The target was a DUF1971 domain-containing protein from Pseudovibrio japonicus: MPLLDLKLPDGVVKYSTTKEFSEGSFPKALERDHSTKPGVWGVLCVTSGSVVFHDVKLNETREIQTGEKQVILPETLHSARASKDARFFVEFYSANQEQPKGAAEEGA

The starting design was a 64-residue minibinder: DSKSYLFNFSNIEELKKDVKEEGLDEKAIDEFEEYLKENGLKDDEYNYMAIIDEDGEAEFVAIN

Co-folded model of the target and the binder:
């Protein structure tokens, strides 16, 4: 399945968003194979430069350009290699088992 | 050593739970405490992301 075709499933909600990473703040461990917990999806959002994303199980690679997004499946081993000028952030989604920190009081 | 685990959490107790559930070396907890001290941060002040390998070697970042 091409990485471009991945979608968030119905019923997941965003519970966390990282700050924008760049060369000085990018954890180098993201360049090695890593995975998220069961039930945790990611969305990689590239705001400058590019990020080469690889999913080990799918054996698929995609270079994600400025303004593009990539869904990251839970539990799969994946890696991200950012260009020197890259800026990106990651959104995390799960089914409603965990309430977002700082967002619980969004009522009118 | 073939993979790492990414966690996001808001306090040390959440990190301890993640480390225990995954069966990772608890030295990652000591590394988080050192990270907080080195960066002048307090537990529960930010949301954090950790990438921890099978040996318990970890990298941390405050994410908001």
């Amino acid at each position: 399945m091409p990485l471009l075709d991945l979608k968030l499933p119905d019923g997941v909600v965003k519970y966390s968003t990282t700050k924008e990473f760049s060369e000085g703040s990018f954890p180098k461990a993201l360049e090695r194979d890593h995975s998220t917990k069961p039930g945790v999806w990611g969305v990689l959002c590239v705001t400058s430069g590019s990020v080469v994303f690889h999913d080990v199980k799918l054996n698929e690679t995609r270079e994600i350009q400025t303004g593009e997004k990539q869904v990251i499946l839970p539990e799969t081993l994946h890696s991200a290699r950012a260009s020197k000028d890259a800026r990106f952030f990651v959104e995390f989604y799960s089914a409603n088992q965990e309430q977002p920190k700082g967002a619980a009081e969004e009522g009118a | 050593d073939s993979k790492s685990y990414l966690f996001n959490f808001s306090n040390i107790e959440e990190l301890k739970k993640d480390v225990k559930e995954e069966g990772l070396d608890e030295k990652a907890i000591d590394e988080f405490e050192e990270y907080l001290k080195e960066n002048g941060l307090k537990d529960d002040e930010y949301n954090y992301m950790a990438i921890i390998d099978e040996d318990g070697e970890a990298e941390f970042v405050a994410i908001n």

The site combined a largely nonpolar patch, including target Phe21, Pro27, Ala29, Leu30 and Phe92, with a loop running from target Arg32 to Lys37. Binder Ser4 and Leu6 made backbone hydrogen bonds to that loop, while binder Met49, Ile51 and Val61 covered the patch. Binder Asn8 hydrogen-bonded to target Tyr15, and binder Asp18 formed a salt bridge with target Lys37.

All structures and all effects on binding described here were computed, not measured.

## Trial 1: Asn47Met and Glu59Lys

In the variant with Asn47Met and Glu59Lys, predicted recognition of the target was far poorer than in the starting design. Binder Asn47 had only grazed target Lys101, but binder Glu59 had hydrogen-bonded to the backbone of target Lys28 and Ala29. Lysine cannot accept such bonds, which may have mattered, although the variant could not be placed reliably and neither mutation could be blamed alone. Both were dropped.

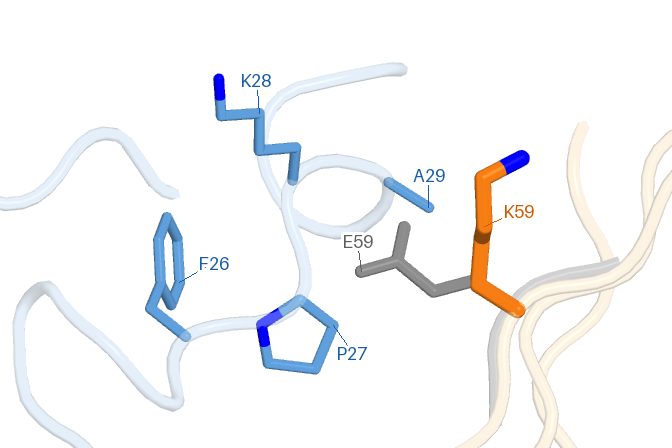
Glu59Lys overlaid on the earlier pose near target Pro27, Lys28 and Ala29, with the old side chain gray, the new one orange and target residues blue. Each close-up shows one of several predicted models, with close polar atoms joined by dashes; the text counts only contacts that most of the models share.

## Trial 2: Lys3Arg

Lys3Arg made predicted binding stronger. Like the lysine, binder Arg3 rested against target Leu77, but it added a hydrogen bond to target Ser35. Arginine's broad guanidinium group offers donors in more directions, which probably let it reach the loop. This became the best design so far.

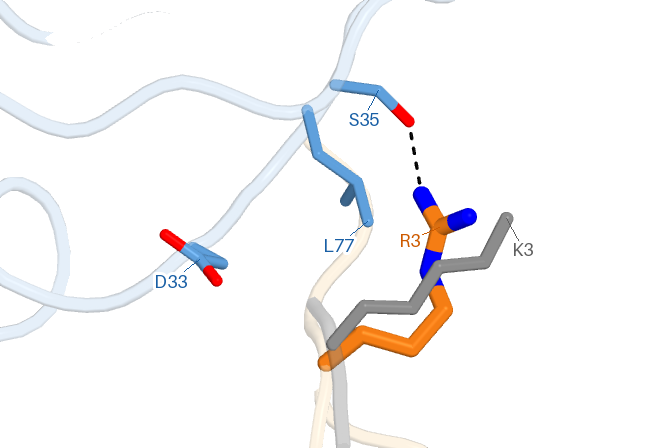
Lys3Arg beside target Asp33, Ser35 and Leu77.

## Trial 3: Ser4Leu

Incorporating Ser4Leu was predicted to reduce affinity. Leucine added contacts with target Ala29 and Arg32 but gave up serine's backbone hydrogen bond to target Asp33. Elsewhere, binder Asn8 switched its hydrogen bond from target Tyr15 to Ser16, and binder Phe7 and Met49 left target Lys37 and Phe92, respectively. The losses apparently outweighed the new packing, and serine stayed.

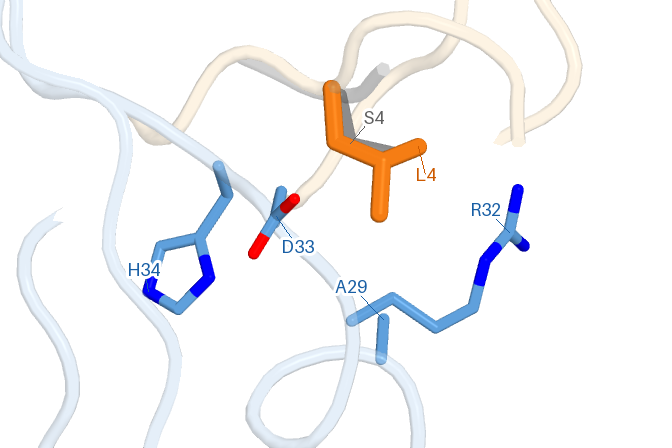
Ser4Leu among target Ala29, Arg32, Asp33 and His34.

## Trial 4: Ser10Gln and Met49Ala

With Ser10Gln and Met49Ala, computed affinity was far lower than for the best design so far. Binder Ser10 had no stable contact by then, whereas binder Met49 lay against target Phe21 and Phe92. Shortening it to alanine could have hollowed out the interface, but no dependable bound structure emerged and the mutations were not separated. Neither was kept.

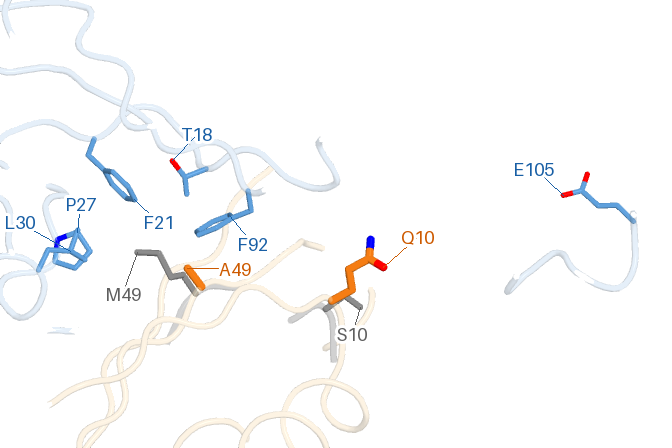
Met49Ala and Ser10Gln with target Phe21, Leu30, Phe92 and Glu105.

## Trial 5: Asn8Phe

In the Asn8Phe variant, modelled recognition was far poorer. Binder Asn8 had fitted against target Tyr15 and Phe92, hydrogen-bonding to the tyrosine. Aromatic neighbours do not guarantee room for another ring, and phenylalanine may have been too bulky. No trustworthy placement was found to confirm this, and the mutation was discarded.

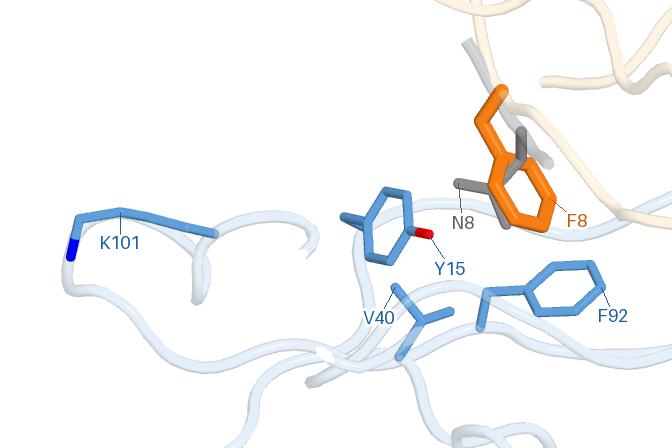
Asn8Phe near target Tyr15, Val40 and Phe92.

## Trial 6: Ser4Leu and Asn8Val

Together, Ser4Leu and Asn8Val made predicted binding far stronger. Binder Val8 lost the hydrogen bond but still lay against target Tyr15 and Phe92. Binder Leu4 reached target Ala29 and Arg32, this time keeping its backbone bond to target Asp33. Binder Ser2, Asp44 and Asn47 gained polar links to target Arg32, Lys101 and Ser16, respectively, while binder Glu59 lost most of its contact.

Since Ser4Leu alone had been unfavorable, Asn8Val made the difference, probably because a compact nonpolar side chain suited the target's aromatic rings. Both mutations joined Arg3 in the best design so far.

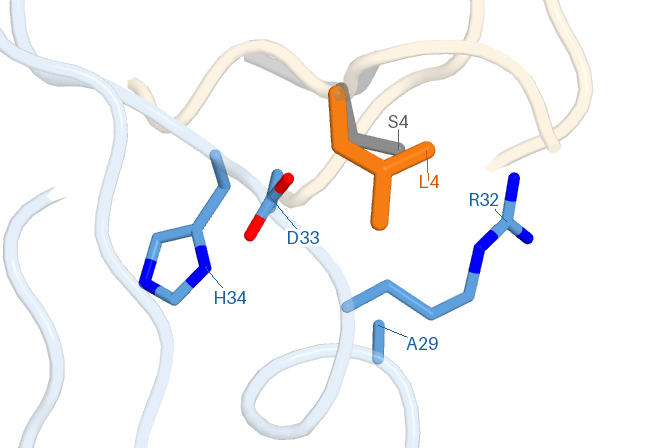
Ser4Leu beside target Ala29, Arg32, Asp33 and His34.

## Trial 7: Asn47Ile and Glu59Gly

Incorporating Asn47Ile and Glu59Gly was predicted to reduce affinity sharply. Isoleucine's hydrocarbon side chain could not keep asparagine's hydrogen bond to target Ser16, and glycine lost glutamate's faint contact with target Pro27 to Ala29. The binder shifted, gaining backbone bonds to target Lys19 but losing contacts with target Thr36, Lys37 and Lys101. This trial could not apportion the damage, and both were rejected.

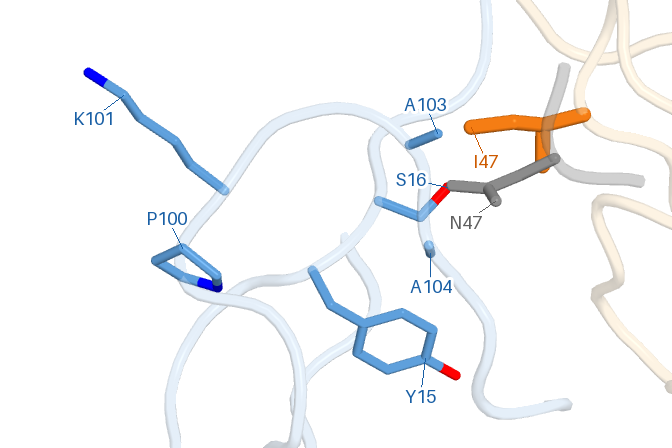
Asn47Ile near target Tyr15, Ser16, Pro100 and Lys101.

## Trial 8: Leu6Met and Tyr46His

With Leu6Met and Tyr46His, computed affinity was lower than for the best design so far. Binder Met6 kept leucine's contacts with target His34, Ser35 and Phe92 but lost Thr36, perhaps because an unbranched chain filled the space differently. Binder His46 lost tyrosine's slight contact with target Lys101, whose salt bridge to binder Asp44 also disappeared. Either mutation could have contributed, and neither was retained.

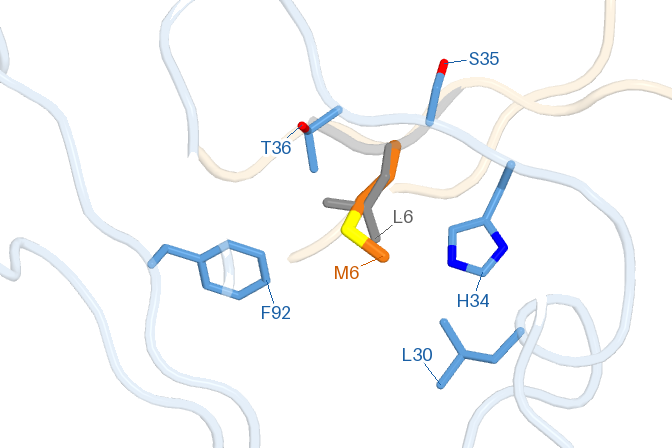
Leu6Met among target His34, Ser35, Thr36 and Phe92.

## Trial 9: Asp44Ile

In the Asp44Ile variant, predicted recognition was poorer. Binder Asp44 had paired with the positive charge of target Lys101, whereas uncharged isoleucine found no lasting partner. Binder Leu6, Phe7 and Met49 also lost contacts, and gains at target Pro27 and Lys19 did not compensate. The salt bridge seemed useful, and aspartate stayed.

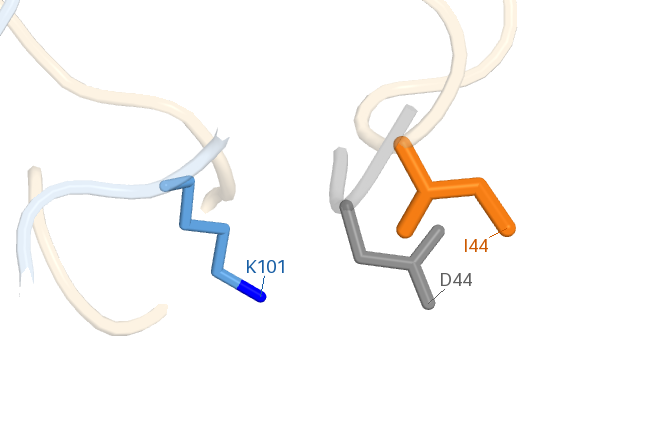
Asp44Ile with target Lys101.

## Trial 10: Glu59Gln

Glu59Gln left predicted binding about the same. Glutamine brushed target Pro27, Lys28 and Ala29 just as glutamate had, and binder Val61 gained contact with target Pro27. Because glutamine preserves length and polarity while removing the charge, the charge itself appeared dispensable. The best design so far kept Glu59.

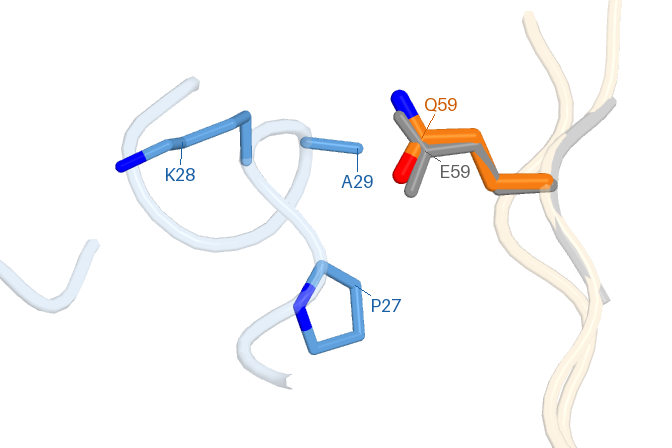
Glu59Gln beside target Pro27, Lys28 and Ala29.

## Trial 11: Leu6Phe

Incorporating Leu6Phe was predicted to reduce affinity greatly. The ring kept all of leucine's partners and added target Leu30. However, binder Phe7, Asp44 and Met49 lost their hold on target Lys37, Lys101 and Phe92, respectively. The larger side chain may have acted as a wedge, gaining local contact at the expense of the wider interface. Leucine was retained.

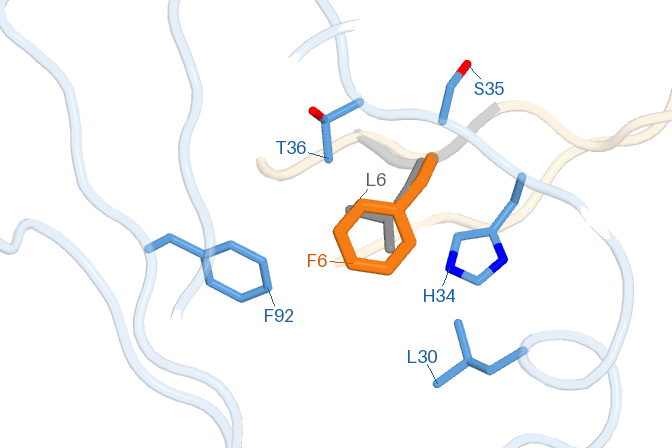
Leu6Phe among target Leu30, His34, Thr36 and Phe92.

## Trial 12: Arg3Lys

For Arg3Lys, computed affinity was lower than for the best design so far. Lysine still met target Leu77, but the hydrogen bond to target Ser35 vanished, along with the links from binder Asp44 and Ile63 to target Lys101 and Thr17. This reversal supported the reading of trial 2 in a new background, and arginine stayed.

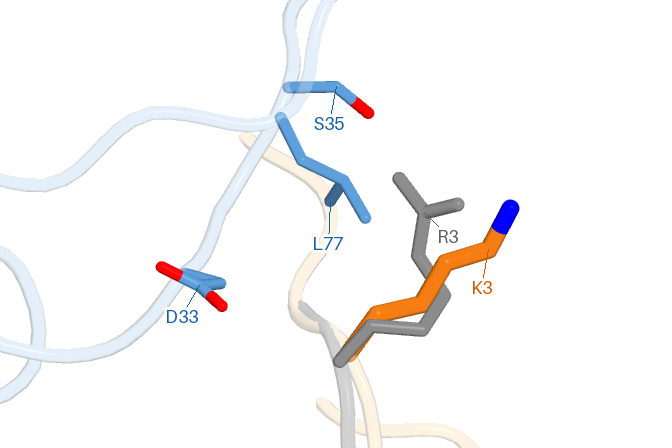
Arg3Lys near target Asp33, Ser35 and Leu77.

## Trial 13: Asp18Tyr and Met49Phe

In the variant with Asp18Tyr and Met49Phe, modelled recognition was far poorer. Tyrosine removed the charge that had paired binder Asp18 with target Lys37, and a rigid ring replaced the flexible binder Met49 beside target Phe92. Either could have been disruptive, but without a credible bound structure the cause remained open. Both were dropped.

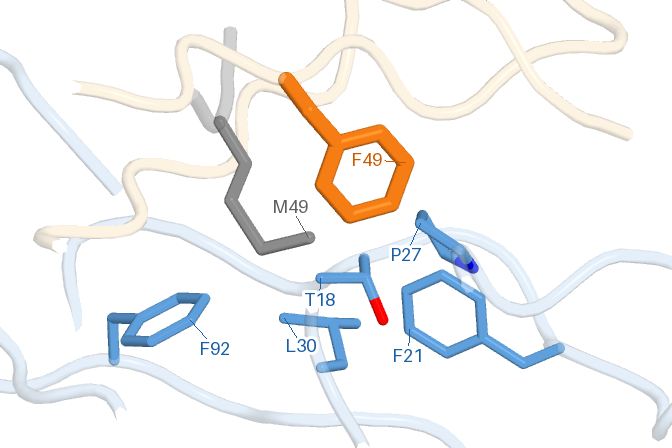
Met49Phe near target Phe21, Pro27, Leu30 and Phe92.

## Trial 14: Leu4Phe

Leu4Phe made little difference to predicted binding. Like leucine, phenylalanine lay against target Ala29, Arg32 and His34 and made backbone bonds to target Asp33 and Ser35. Elsewhere, contacts were gained at target Pro27 and lost at target Arg32 and Thr17. Binder position 4 apparently had room for a ring, unlike position 6, but leucine stayed.

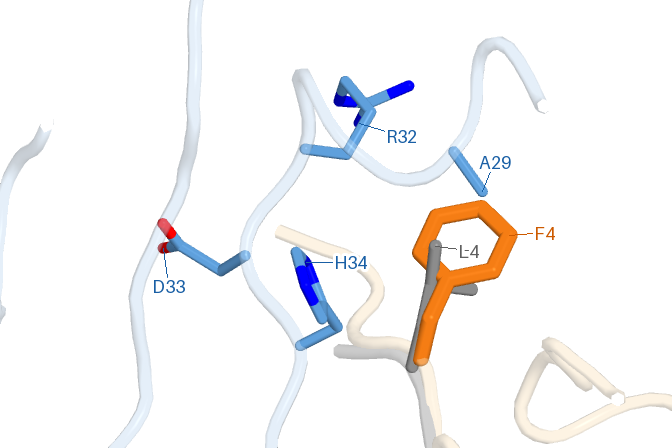
Leu4Phe among target Ala29, Arg32, Asp33 and His34.

## Trial 15: Glu59Val

Incorporating Glu59Val was predicted to reduce affinity. Valine lost glutamate's light contact with target Pro27 to Ala29, and the binder moved. Binder Tyr46 settled against target Tyr15 and Ser16, while binder Phe7, Asp44 and Asn47 lost their earlier interactions. A longer polar side chain may have helped orient the binder, and glutamate was kept.

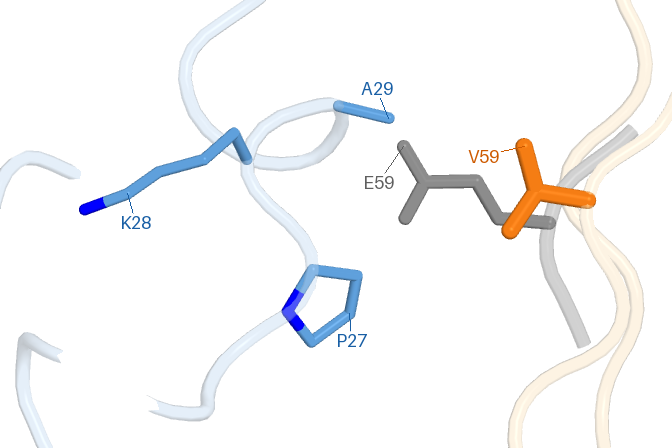
Glu59Val near target Pro27, Lys28 and Ala29.

## Trial 16: Glu59Gly

For Glu59Gly alone, computed affinity was far lower than for the best design so far. Glycine made no stable contact, and binder Leu6, Phe7 and Asn47 lost their links to target Thr36, Lys37 and Ser16. Glutamate's faint contacts did not explain so large an effect, but flexible glycine may have loosened the binder's third strand. The mutation was rejected, and it could by itself have accounted for trial 7.

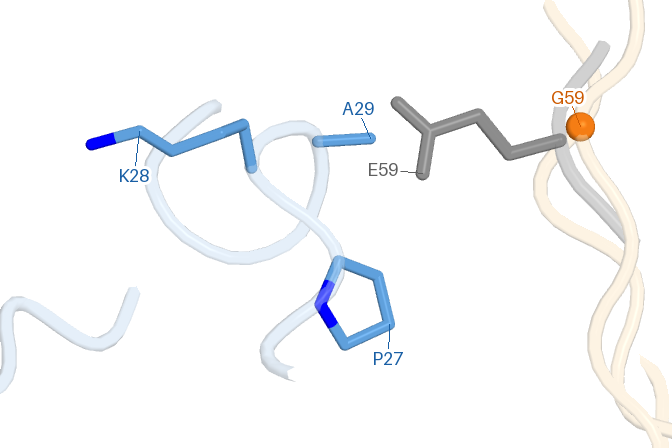
Glu59Gly with target Pro27, Lys28 and Ala29.

## Trial 17: Leu4Ser

In the Leu4Ser variant, predicted recognition was essentially intact. Serine gave up leucine's packing but kept the backbone bonds to target Asp33 and Ser35. Binder Glu59 returned to target Pro27 and Lys28 and formed a salt bridge with target Arg32, perhaps compensating. Leucine stayed, but this result reinforced Asn8Val as the source of the gain in trial 6.

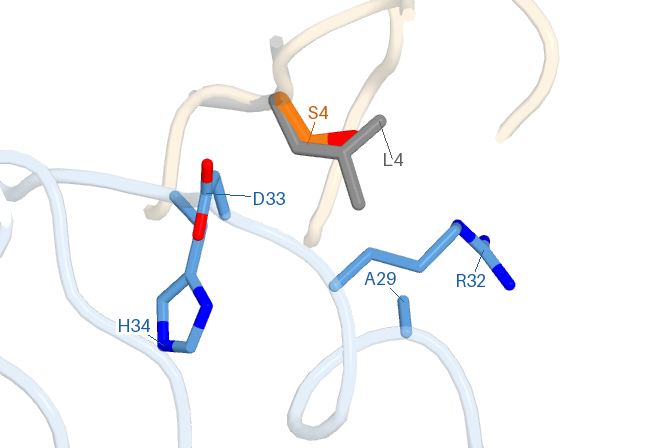
Leu4Ser beside target Ala29, Arg32, Asp33 and His34.

## Trial 18: Tyr46Trp

Tyr46Trp made predicted binding weaker. Tyrosine had skimmed target Lys101, and tryptophan only grazed target Lys19, so the direct contacts explained little. Binder Leu6, Phe7 and Asn47 again lost their links to target Thr36, Lys37 and Ser16, suggesting that the larger ring disturbed how the binder sat. The mutation was dropped.

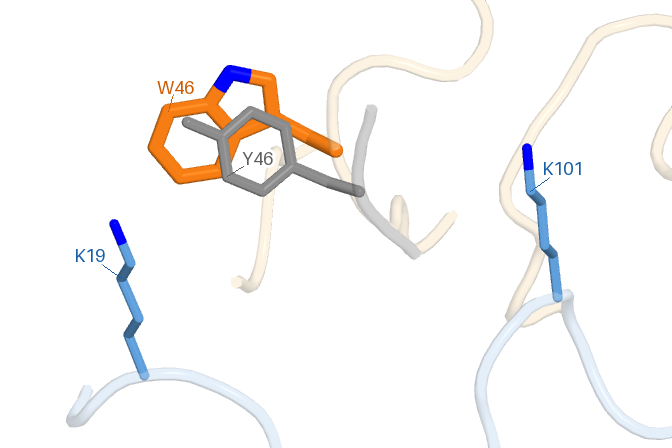
Tyr46Trp with target Lys19 and Lys101.

## The final design and the target's preferences

The best design overall carried Lys3Arg, Ser4Leu and Asn8Val, and was predicted to bind far better than the starting design: DSRLYLFVFSNIEELKKDVKEEGLDEKAIDEFEEYLKENGLKDDEYNYMAIIDEDGEAEFVAIN

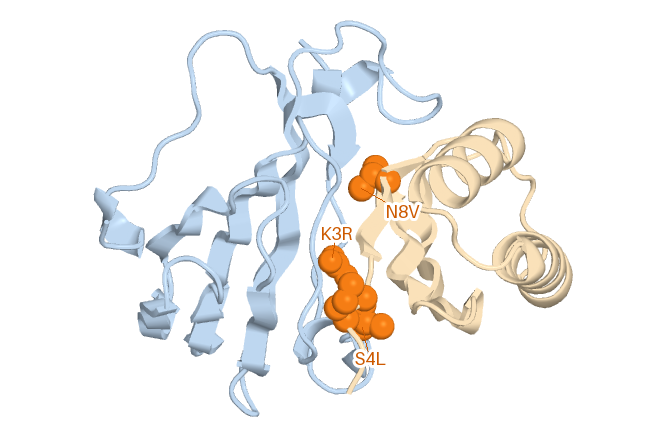
The final complex, with the target pale blue, the binder pale orange and the side chains that differ from the start as orange spheres.

The predictions favored a binder that paired its backbone at positions 4 and 6 with the target loop around Asp33 and Ser35, with arginine at position 3 adding a hydrogen bond. Beside target Phe92, they favored nonpolar side chains of modest size: leucine at binder position 6 and, above all, valine at 8. With Val8 present, position 4 accepted serine, leucine or phenylalanine. Binder Met49, Ile51, Val61 and Ile63 completed the nonpolar face, although Met49 was changed only alongside other mutations and the rest were untested.

Around that core, the predictions favored aspartate at binder position 44, facing target Lys101, and a long polar residue, glutamate or glutamine, at 59. The links from binder Asp18 to target Lys37 and from binder Asn47 to target Ser16 looked worth keeping, though neither was tested alone.

They argued against phenylalanine at binder positions 6 and 8, tryptophan at 46, and valine or glycine at 59. They also warned against extra local packing that cost contacts elsewhere, particularly that of binder Phe7 with target Lys37, which the poorer variants repeatedly lost.